Scientist: How does an antibody grip a site that mixes charged side chains, exposed backbone and greasy helix surface? The target is a helix-turn-helix transcriptional regulator from Bacillales: MPSHVIYCCIPTWYNLPLDRYLLLRGASELALARGRCRLRYLLKRANMSQAELARRTEYSRQQVSNWVNNREKIPWDAALNISYVLSCHMEELYEIVNV

The starting Fv is: VH: QVQLVQSGAEVKKPGSSVKVSCKASGGNFNDYTIHWVRQAPGQGLEWIGRIFFGPGTTNYNQKFKGRATITADKSTSTAYMELSSLRSEDTAVYYCARIDLGYSPQLAYWGQGTLVTVSS VL: QIQLTQSPSSLSASVGDRVTITCSASSSVDDIYWYQQKPGKAPKAWIYYTSNLESGVPSRFSGSGSGTDYTLTISSLQPEDFATYYCQQNSNYLRTFGGGTKVEIK

In silico complex, binder last:
């Protein structure tokens, strides 16, 4: 259950031709995307360190750190393996935001 | 604690298949992988592939893709490696191995090895 | 796929000698792992995360390196150190071993 869904589709518009076109169309309210990675929370919930996740998924410690700290997004196959190790659904790995 | 016990030695003819088993005891079977590594006489170690017991997914050394099949039976805690279209170059000791979940991704637990001899 | 080249492939040394084995990766890796194998036996985990000794490994062993170049060193070779040593890397759940270095006593 998302407790912090940030809807940030209110851009600053000051270029007249493009700005006026976008304002007239309205913003898309139904586009969903991955927000912040939830691995830090899920690891705490599972009482599992980043190093242990790396060992169990056989990804490097640096790669897991990159995902936890939002330096890279988790690719699909990695998300599948991680969700099995953490006993969660793949969509729980990220906050869901409207873009 | 963690033990890996493999099936016995096999003698095979070229063109046939072999299926080696690896029974794991101790530990949580849903949370780890079993790796297969072989060693031809007088040669070095060669990684064949792995299976992740949870999702059942496999990864293979490209050299063996198409000939090696790694499977698992969760109910018996047993992994299998089948190698088809055997050649004399496939004569080797075949090991199963797994990591120590408490320390590192190093293969810490090894089976005793299974000698597979391919001869006419 | 990352390839590991060990050097030398074999060596002979006397008890008490300092022995150095190198492992060179075709591209940068985070860590190298070392295994000791004696004839007729399965490999034993020896050094993990480049420099950490497994339990029961004598302190005369050490590992070091970074990037593509790694070493295993035996500061004073003992008779029980006769074995073949393998380096190994594991990237993206694919593992490769070096070709091995056989250490023999003179």
């Amino acid at each position: 259950m998302p407790s912090h869904v940030i809807y940030c589709c209110i851009p600053t518009w000051y270029n007249l031709p493009l700005d006026r076109y976008l304002l007239l169309r309205g913003a898309s309210e139904l586009a969903l995307a991955r927000g912040r990675c939830r691995l830090r929370y899920l690891l705490k919930r599972a009482n599992m360190s980043q190093a242990e996740l790396a060992r169990r998924t056989e990804y490097s410690r640096q790669q897991v750190s990159n995902w936890v700290n939002n330096r890279e997004k988790i690719p699909w196959d990695a998300a599948l393996n991680i969700s099995y190790v953490l006993s969660c659904h793949m969509e729980e790995l990220y906050e869901i935001v409207n873009v | 604690q963690v033990q890996l016990v493999q099936s016995g030695a096999e003698v095979k003819k070229p063109g046939s298949s072999v299926k080696v088993s690896c029974k794991a005891s101790g530990g949580n079977f849903n949370d780890y992988t079993i790796h297969w590594v072989r060693q031809a006489p007088g040669q070095g170690l060669e990684w064949i592939g792995r299976i992740f017991f949870g999702p059942g997914t496999t990864n293979y050394n490209q050299k063996f893709k198409g000939r090696a099949t790694i499977t698992a039976d969760k109910s018996t805690s047993t992994a299998y490696m089948e190698l088809s279209s055997l050649r004399s170059e496939d004569t080797a000791v075949y090991y199963c191995a797994r990591i120590d979940l408490g320390y590192s991704p190093q293969l810490a637990y090894w089976g005793q090895g299974t000698l597979v001899t391919v001869s006419s | 796929q990352i390839q590991l080249t060990q050097s030398p492939s074999s060596l002979s040394a006397s008890v008490g000698d300092r022995v150095t084995i190198t492992c060179s990766a075709s591209s940068s890796v985070d860590d190298i792992y070392w295994y000791q194998q004696k004839p007729g036996k399965a490999p034993k985990a020896w050094i993990y995360y480049t420099s950490n000794l497994e339990s029961g490994v004598p302190s005369r062993f050490s590992g070091s390196g970074s990037g593509t170049d790694y070493t295993l060193t035996i500061s004073s070779l003992q008779p029980e150190d006769f074995a073949t040593y393998y380096c190994q890397q594991n990237s993206n759940y694919l593992r490769t071993f070096g070709g091995g270095t056989k250490v023999e006593i003179k």

Colleague: It must replace the water around polar groups while fitting the nonpolar ones. All structures and binding effects here are inferred by computation, not observed. Binder residues carry HC or LC, for heavy or light chain, and are numbered sequentially along each; unprefixed residues are the target's.

Scientist: The first step is HC G102→V + HC S104→T + LC D30→I + LC Y49→P. Both HC residues graze R55, LC D30 hydrogen-bonds to S60, and LC Y49 lies against R61. Would binding change?

Colleague: Yes, it is predicted to weaken, so the start remains the running best. No reliable pose emerges to show why.

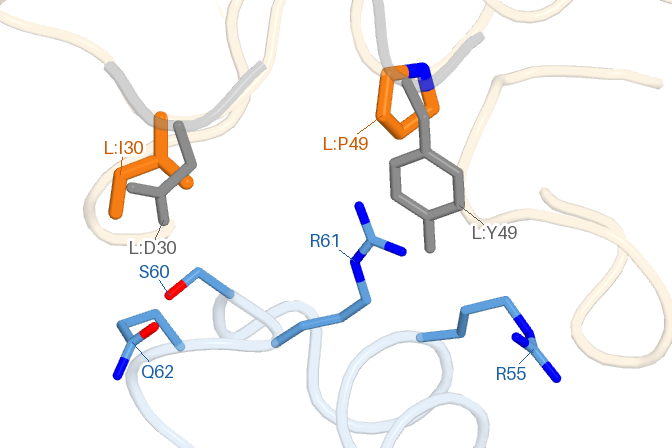
LC D30→I + LC Y49→P overlaid on the earlier pose near R55, S60 and R61, with old side chains gray, new ones orange and target residues blue. In every panel, a dashed line is a polar contact in that particular model; the text counts only contacts that most of the models share.

Scientist: Is HC L101→G + HC Y103→K + HC P105→W worse at binding? The leucine's backbone hydrogen-bonds to R55, which the others only brush.

Colleague: No, it is predicted to be far better and becomes the running best. The tryptophan hydrogen-bonds to the A54 backbone and covers R55, E58, Y59 and S60, while the glycine and lysine skim R55. HC R50 gains a bond to the target's T57 backbone, though LC D30, LC D31 and LC Y49 lose contacts with S60 and R61. The broad ring plausibly outweighs those losses, but its effect isn't isolated.

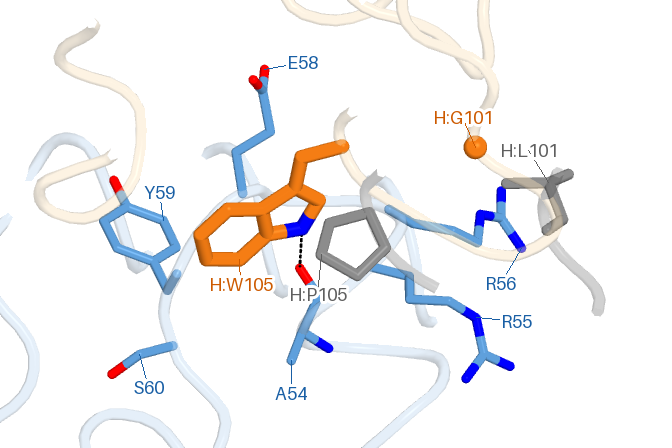
HC P105→W + HC L101→G beside A54, R55, E58 and Y59.

Scientist: How should HC N30→W + HC T33→S + HC P55→L + HC S104→F rank? The threonine hydrogen-bonds to E58 and the proline rests on N81 and Y84; the asparagine grazes Y84, the serine R55.

Colleague: Far below the running best in predicted binding, without a dependable pose. Added bulk or disturbed contacts could be responsible.

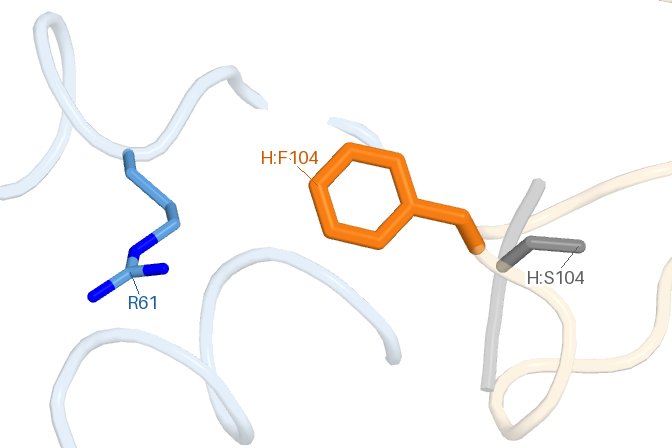
HC S104→F overlaid on the earlier pose near R61.

Scientist: Would HC N30→E + HC F52→L bind differently? The asparagine brushes Y84, and the phenylalanine sits against the target's T57, N81 and V85.

Colleague: Yes, far more weakly, by prediction. The glutamate finds no stable partner, the leucine keeps only N81, and HC T57 leaves L80. New HC Y32 contacts with E52, R55 and R56 apparently cannot replace the lost packing.

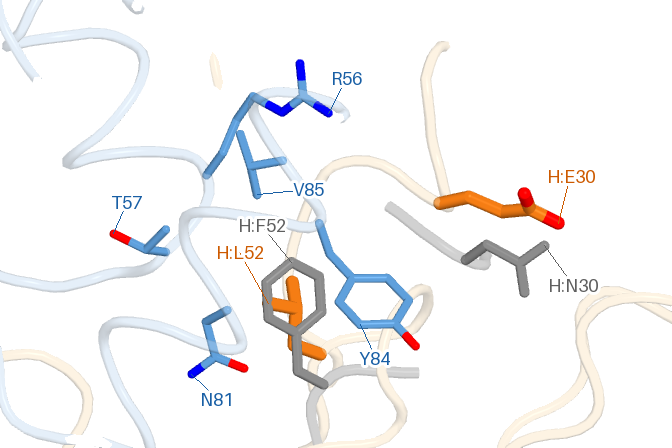
HC F52→L + HC N30→E near the target's T57, N81, Y84 and V85.

Scientist: Take HC R50→S + HC G54→H + LC N92→T. The arginine salt-bridges E58 and bonds to the target's T57 backbone, the glycine grazes Y84, and the asparagine contacts Y59 and the S60 backbone. Is this worse?

Colleague: Yes, predicted binding is far worse. The pose is uncertain, but removing a positive partner from E58 may be costly.

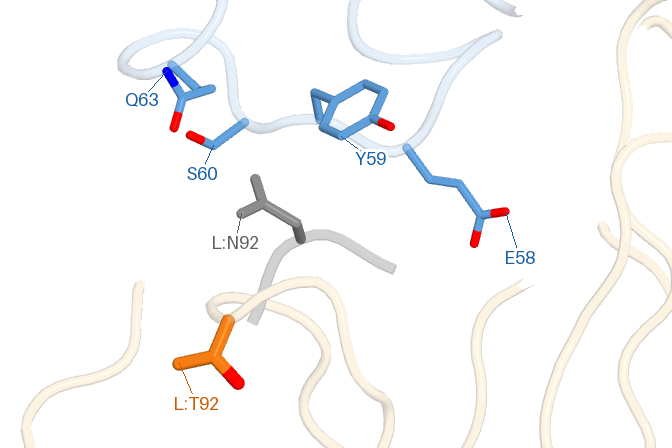
LC N92→T overlaid on the earlier pose near Y59 and S60.

Scientist: Where does HC T57→S + LC N92→T + LC Y93→D rank? HC T57 touches L80 and hydrogen-bonds to N81. Both LC residues lean on Y59, bonding to the S60 and E58 backbones respectively.

Colleague: Far below the running best, computationally, with no trustworthy pose. Serine lacks a methyl for packing, and aspartate might repel E58.

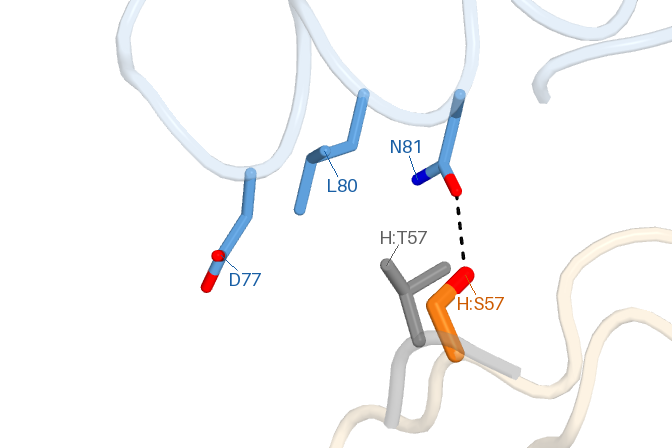
HC T57→S beside D77, L80 and N81.

Scientist: Would HC N30→R + HC G102→E + HC W105→Y + LC N92→Y alter binding? In order, the old residues graze Y84, bond through backbone to R55, cover A54, R55 and the E58–S60 loop, and hold Y59 and S60.

Colleague: Yes, it is expected to weaken. The arginine's backbone bonds to Y84, LC Y92 adds Q63 and W67, and LC D31 regains R61. However, the glutamate only skims R55, HC Y105 covers just A54 and R55, HC D31 loses its R56 salt bridge, and LC Y93 its E58 backbone bond. The losses seem to dominate.

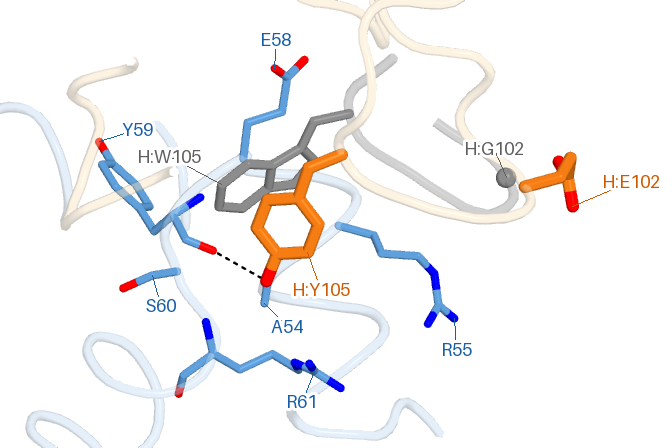
HC W105→Y + HC G102→E near A54, R55, E58 and Y59.

Scientist: Is HC N30→F + HC G54→S worse? Both old residues hardly reach Y84.

Colleague: Yes, far worse in the predictions. The serine settles against Y84 and the phenylalanine finds no lasting contact, which doesn't explain the drop. Perhaps the loop needs backbone angles that favor glycine.

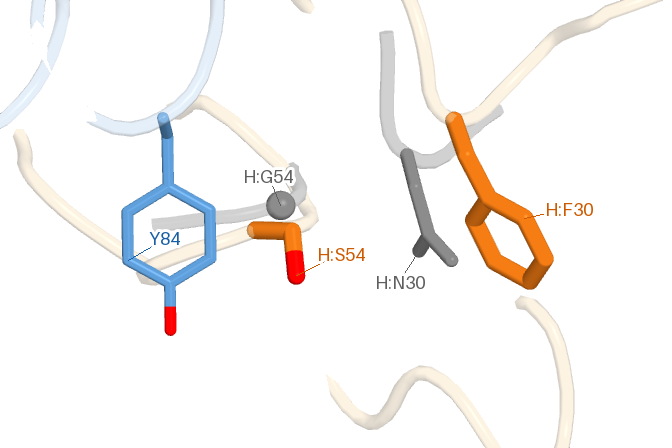
HC G54→S + HC N30→F around Y84.

Scientist: How does HC F52→K + HC P55→E + LC Y93→M rank? The HC pair covers the target's T57, N81, Y84 and V85; the tyrosine holds E58 and Y59.

Colleague: Far below the running best in modelled binding. No pose is convincing, but charges probably suit that largely nonpolar helix patch poorly.

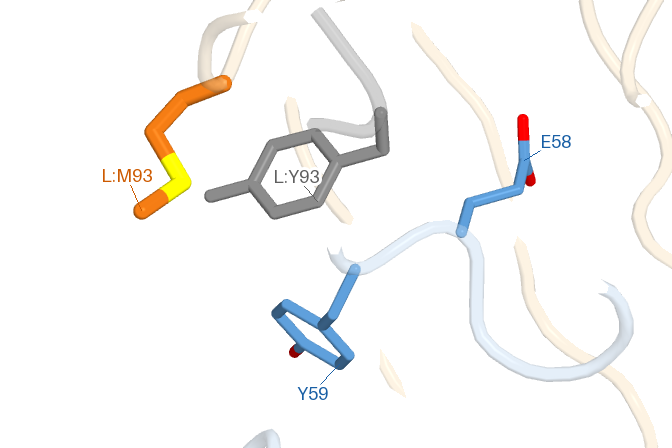
LC Y93→M overlaid on the earlier pose beside E58 and Y59.

Scientist: Would HC N59→S + HC W105→R make a difference? The asparagine has no stable contact, while the tryptophan spans A54, R55 and the E58–S60 loop.

Colleague: Yes, computed binding is far weaker and the pose unresolved. Arginine may fit less well than a ring, and R55 could repel it.

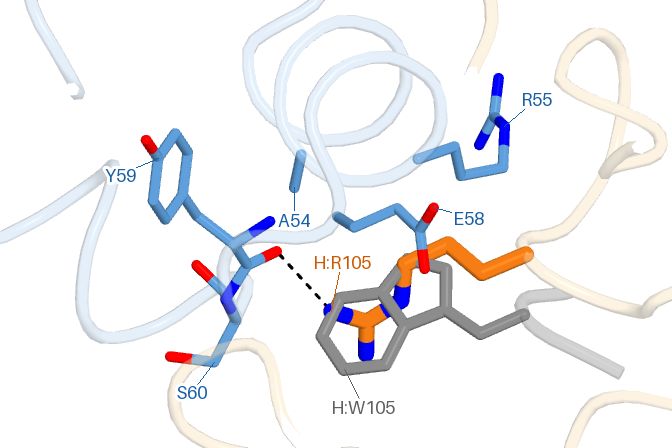
HC W105→R near A54, R55, E58 and Y59.

Scientist: Is HC H35→Y + HC G54→Y + HC T57→H + LC N90→R worse? HC H35 hydrogen-bonds to E58, HC G54 brushes Y84, HC T57 holds L80 and N81, and LC N90 lacks a regular target partner.

Colleague: Yes, it is predicted to be far worse, with no settled pose. Every side chain grows, so crowding is plausible.

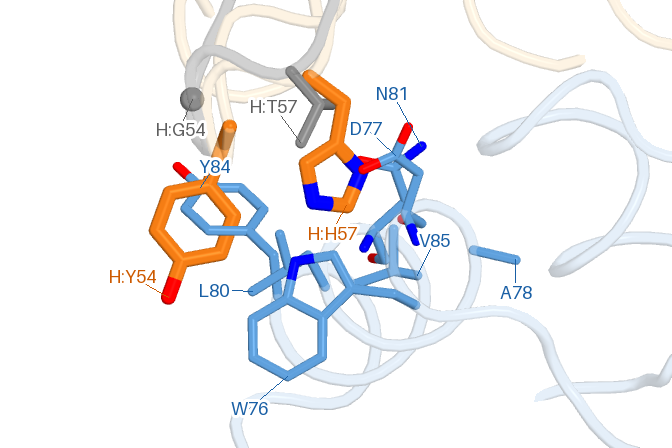
HC T57→H + HC G54→Y overlaid on the earlier pose near L80, N81 and Y84.

Scientist: Where would HC D31→N + HC G54→F + HC K103→G + LC N92→D fall? In order, the old residues salt-bridge R56, graze Y84, skim R55, and hold Y59 and S60.

Colleague: Far below the running best, by prediction. Without a reliable pose, lost charge pairing and crowding near Y84 remain guesses.

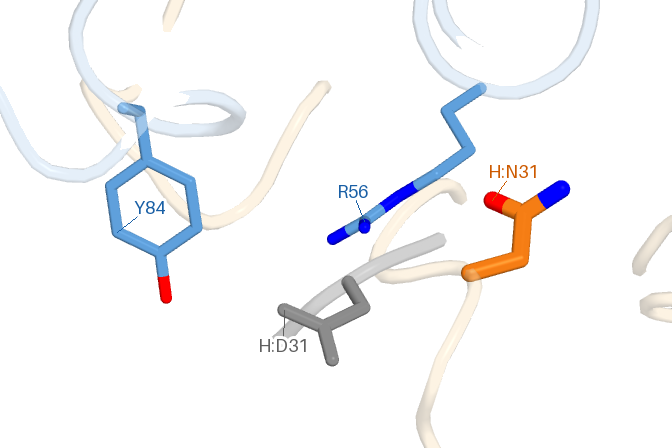
HC D31→N overlaid on the earlier pose near R56 and Y84.

Scientist: Would HC I99→H + HC G102→S + HC W105→Y + LC N90→F bind differently? The isoleucine touches E58, the glycine's backbone bonds to R55, the tryptophan covers A54, R55 and the adjoining loop, and the asparagine holds nothing on the target.

Colleague: Yes, more strongly in the predictions, making it the running best. The histidine keeps E58 and hydrogen-bonds to the R55 backbone. The serine only grazes R55, but the HC G101 backbone now bonds to that residue. The tyrosine covers A54, R55, E58 and Y59 and bonds to the Y59 backbone, while the phenylalanine presses on E58 and Y59. Together they probably enclose the loop better. HC Y105 also appears in an earlier losing step, so its company seems to matter.

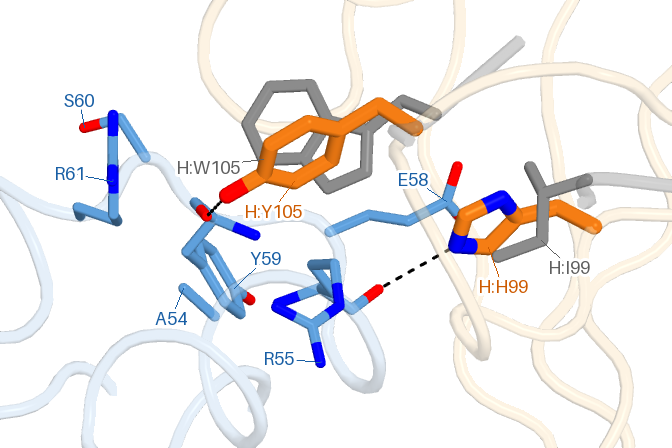
HC W105→Y + HC I99→H beside A54, R55, E58 and Y59.

Scientist: Is HC F53→P + HC K103→R worse? The phenylalanine has no lasting target contact, and the lysine just reaches R55.

Colleague: No, predicted binding is better, and it becomes the running best. Neither position changes its contacts, although HC D31 gains a hydrogen bond to Y84 and HC R50 loses packing against E58. Proline might shape the loop favorably, but the contacts give no clear explanation.

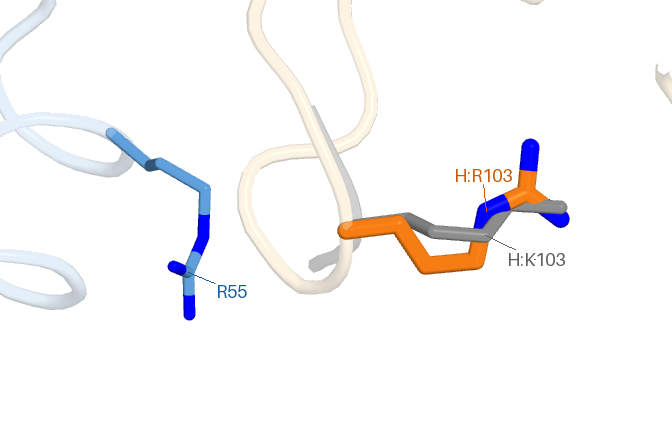
HC K103→R beside R55.

Scientist: How should HC G54→E + HC R103→E rank? The old residues lightly touch Y84 and R55, respectively.

Colleague: Far below the running best in predicted binding, with no credible pose. Glutamate near R55 sounds attractive, but any benefit may be overwhelmed by losing the glycine.

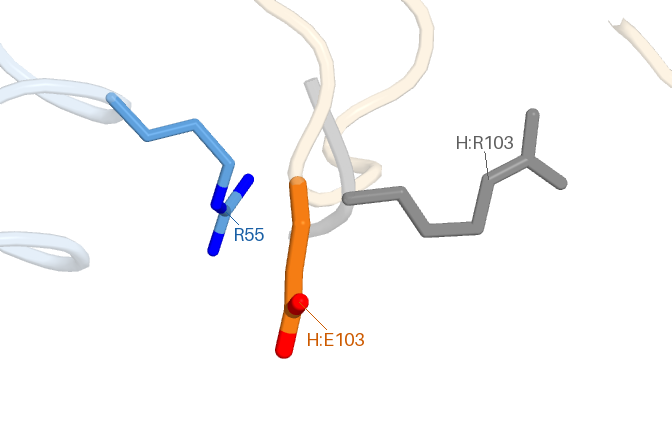
HC R103→E beside R55.

Scientist: Which design is best overall?

Colleague: The one carrying HC F53→P + HC I99→H + HC L101→G + HC G102→S + HC Y103→R + HC P105→Y + LC N90→F. Its interface is confidently modelled, and it is predicted to bind far better than the start: VH: QVQLVQSGAEVKKPGSSVKVSCKASGGNFNDYTIHWVRQAPGQGLEWIGRIFPGPGTTNYNQKFKGRATITADKSTSTAYMELSSLRSEDTAVYYCARHDGSRSYQLAYWGQGTLVTVSS VL: QIQLTQSPSSLSASVGDRVTITCSASSSVDDIYWYQQKPGKAPKAWIYYTSNLESGVPSRFSGSGSGTDYTLTISSLQPEDFATYYCQQFSNYLRTFGGGTKVEIK

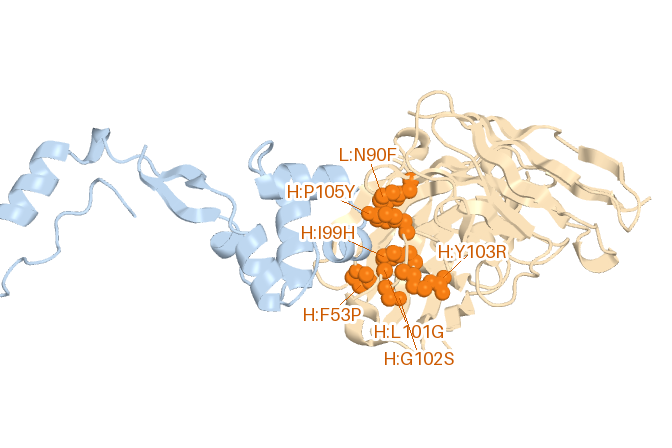
The final complex, with the target pale blue, the binder pale orange and side chains differing from the start as orange spheres.

Scientist: So what does this target want?

Colleague: The predictions favor surrounding E58 with positive charges, HC R50 and LC R95, and hydrogen-bond donors, HC T33 and HC H35. They favor aromatic rings over E58 and Y59, from HC Y105, LC F90 and LC Y93, with polar HC H99 and LC N92 bonding to nearby target backbone. The L80–V85 helix surface suits uncharged packing by HC F52, HC P55 and HC T57.

They disfavor charging that patch, removing partners from E58, or trading the ring at HC 105 for arginine. Every step replacing HC G54 also fares far worse, despite its slight contact. Since the substitutions always come in groups, each single-position preference remains an inference.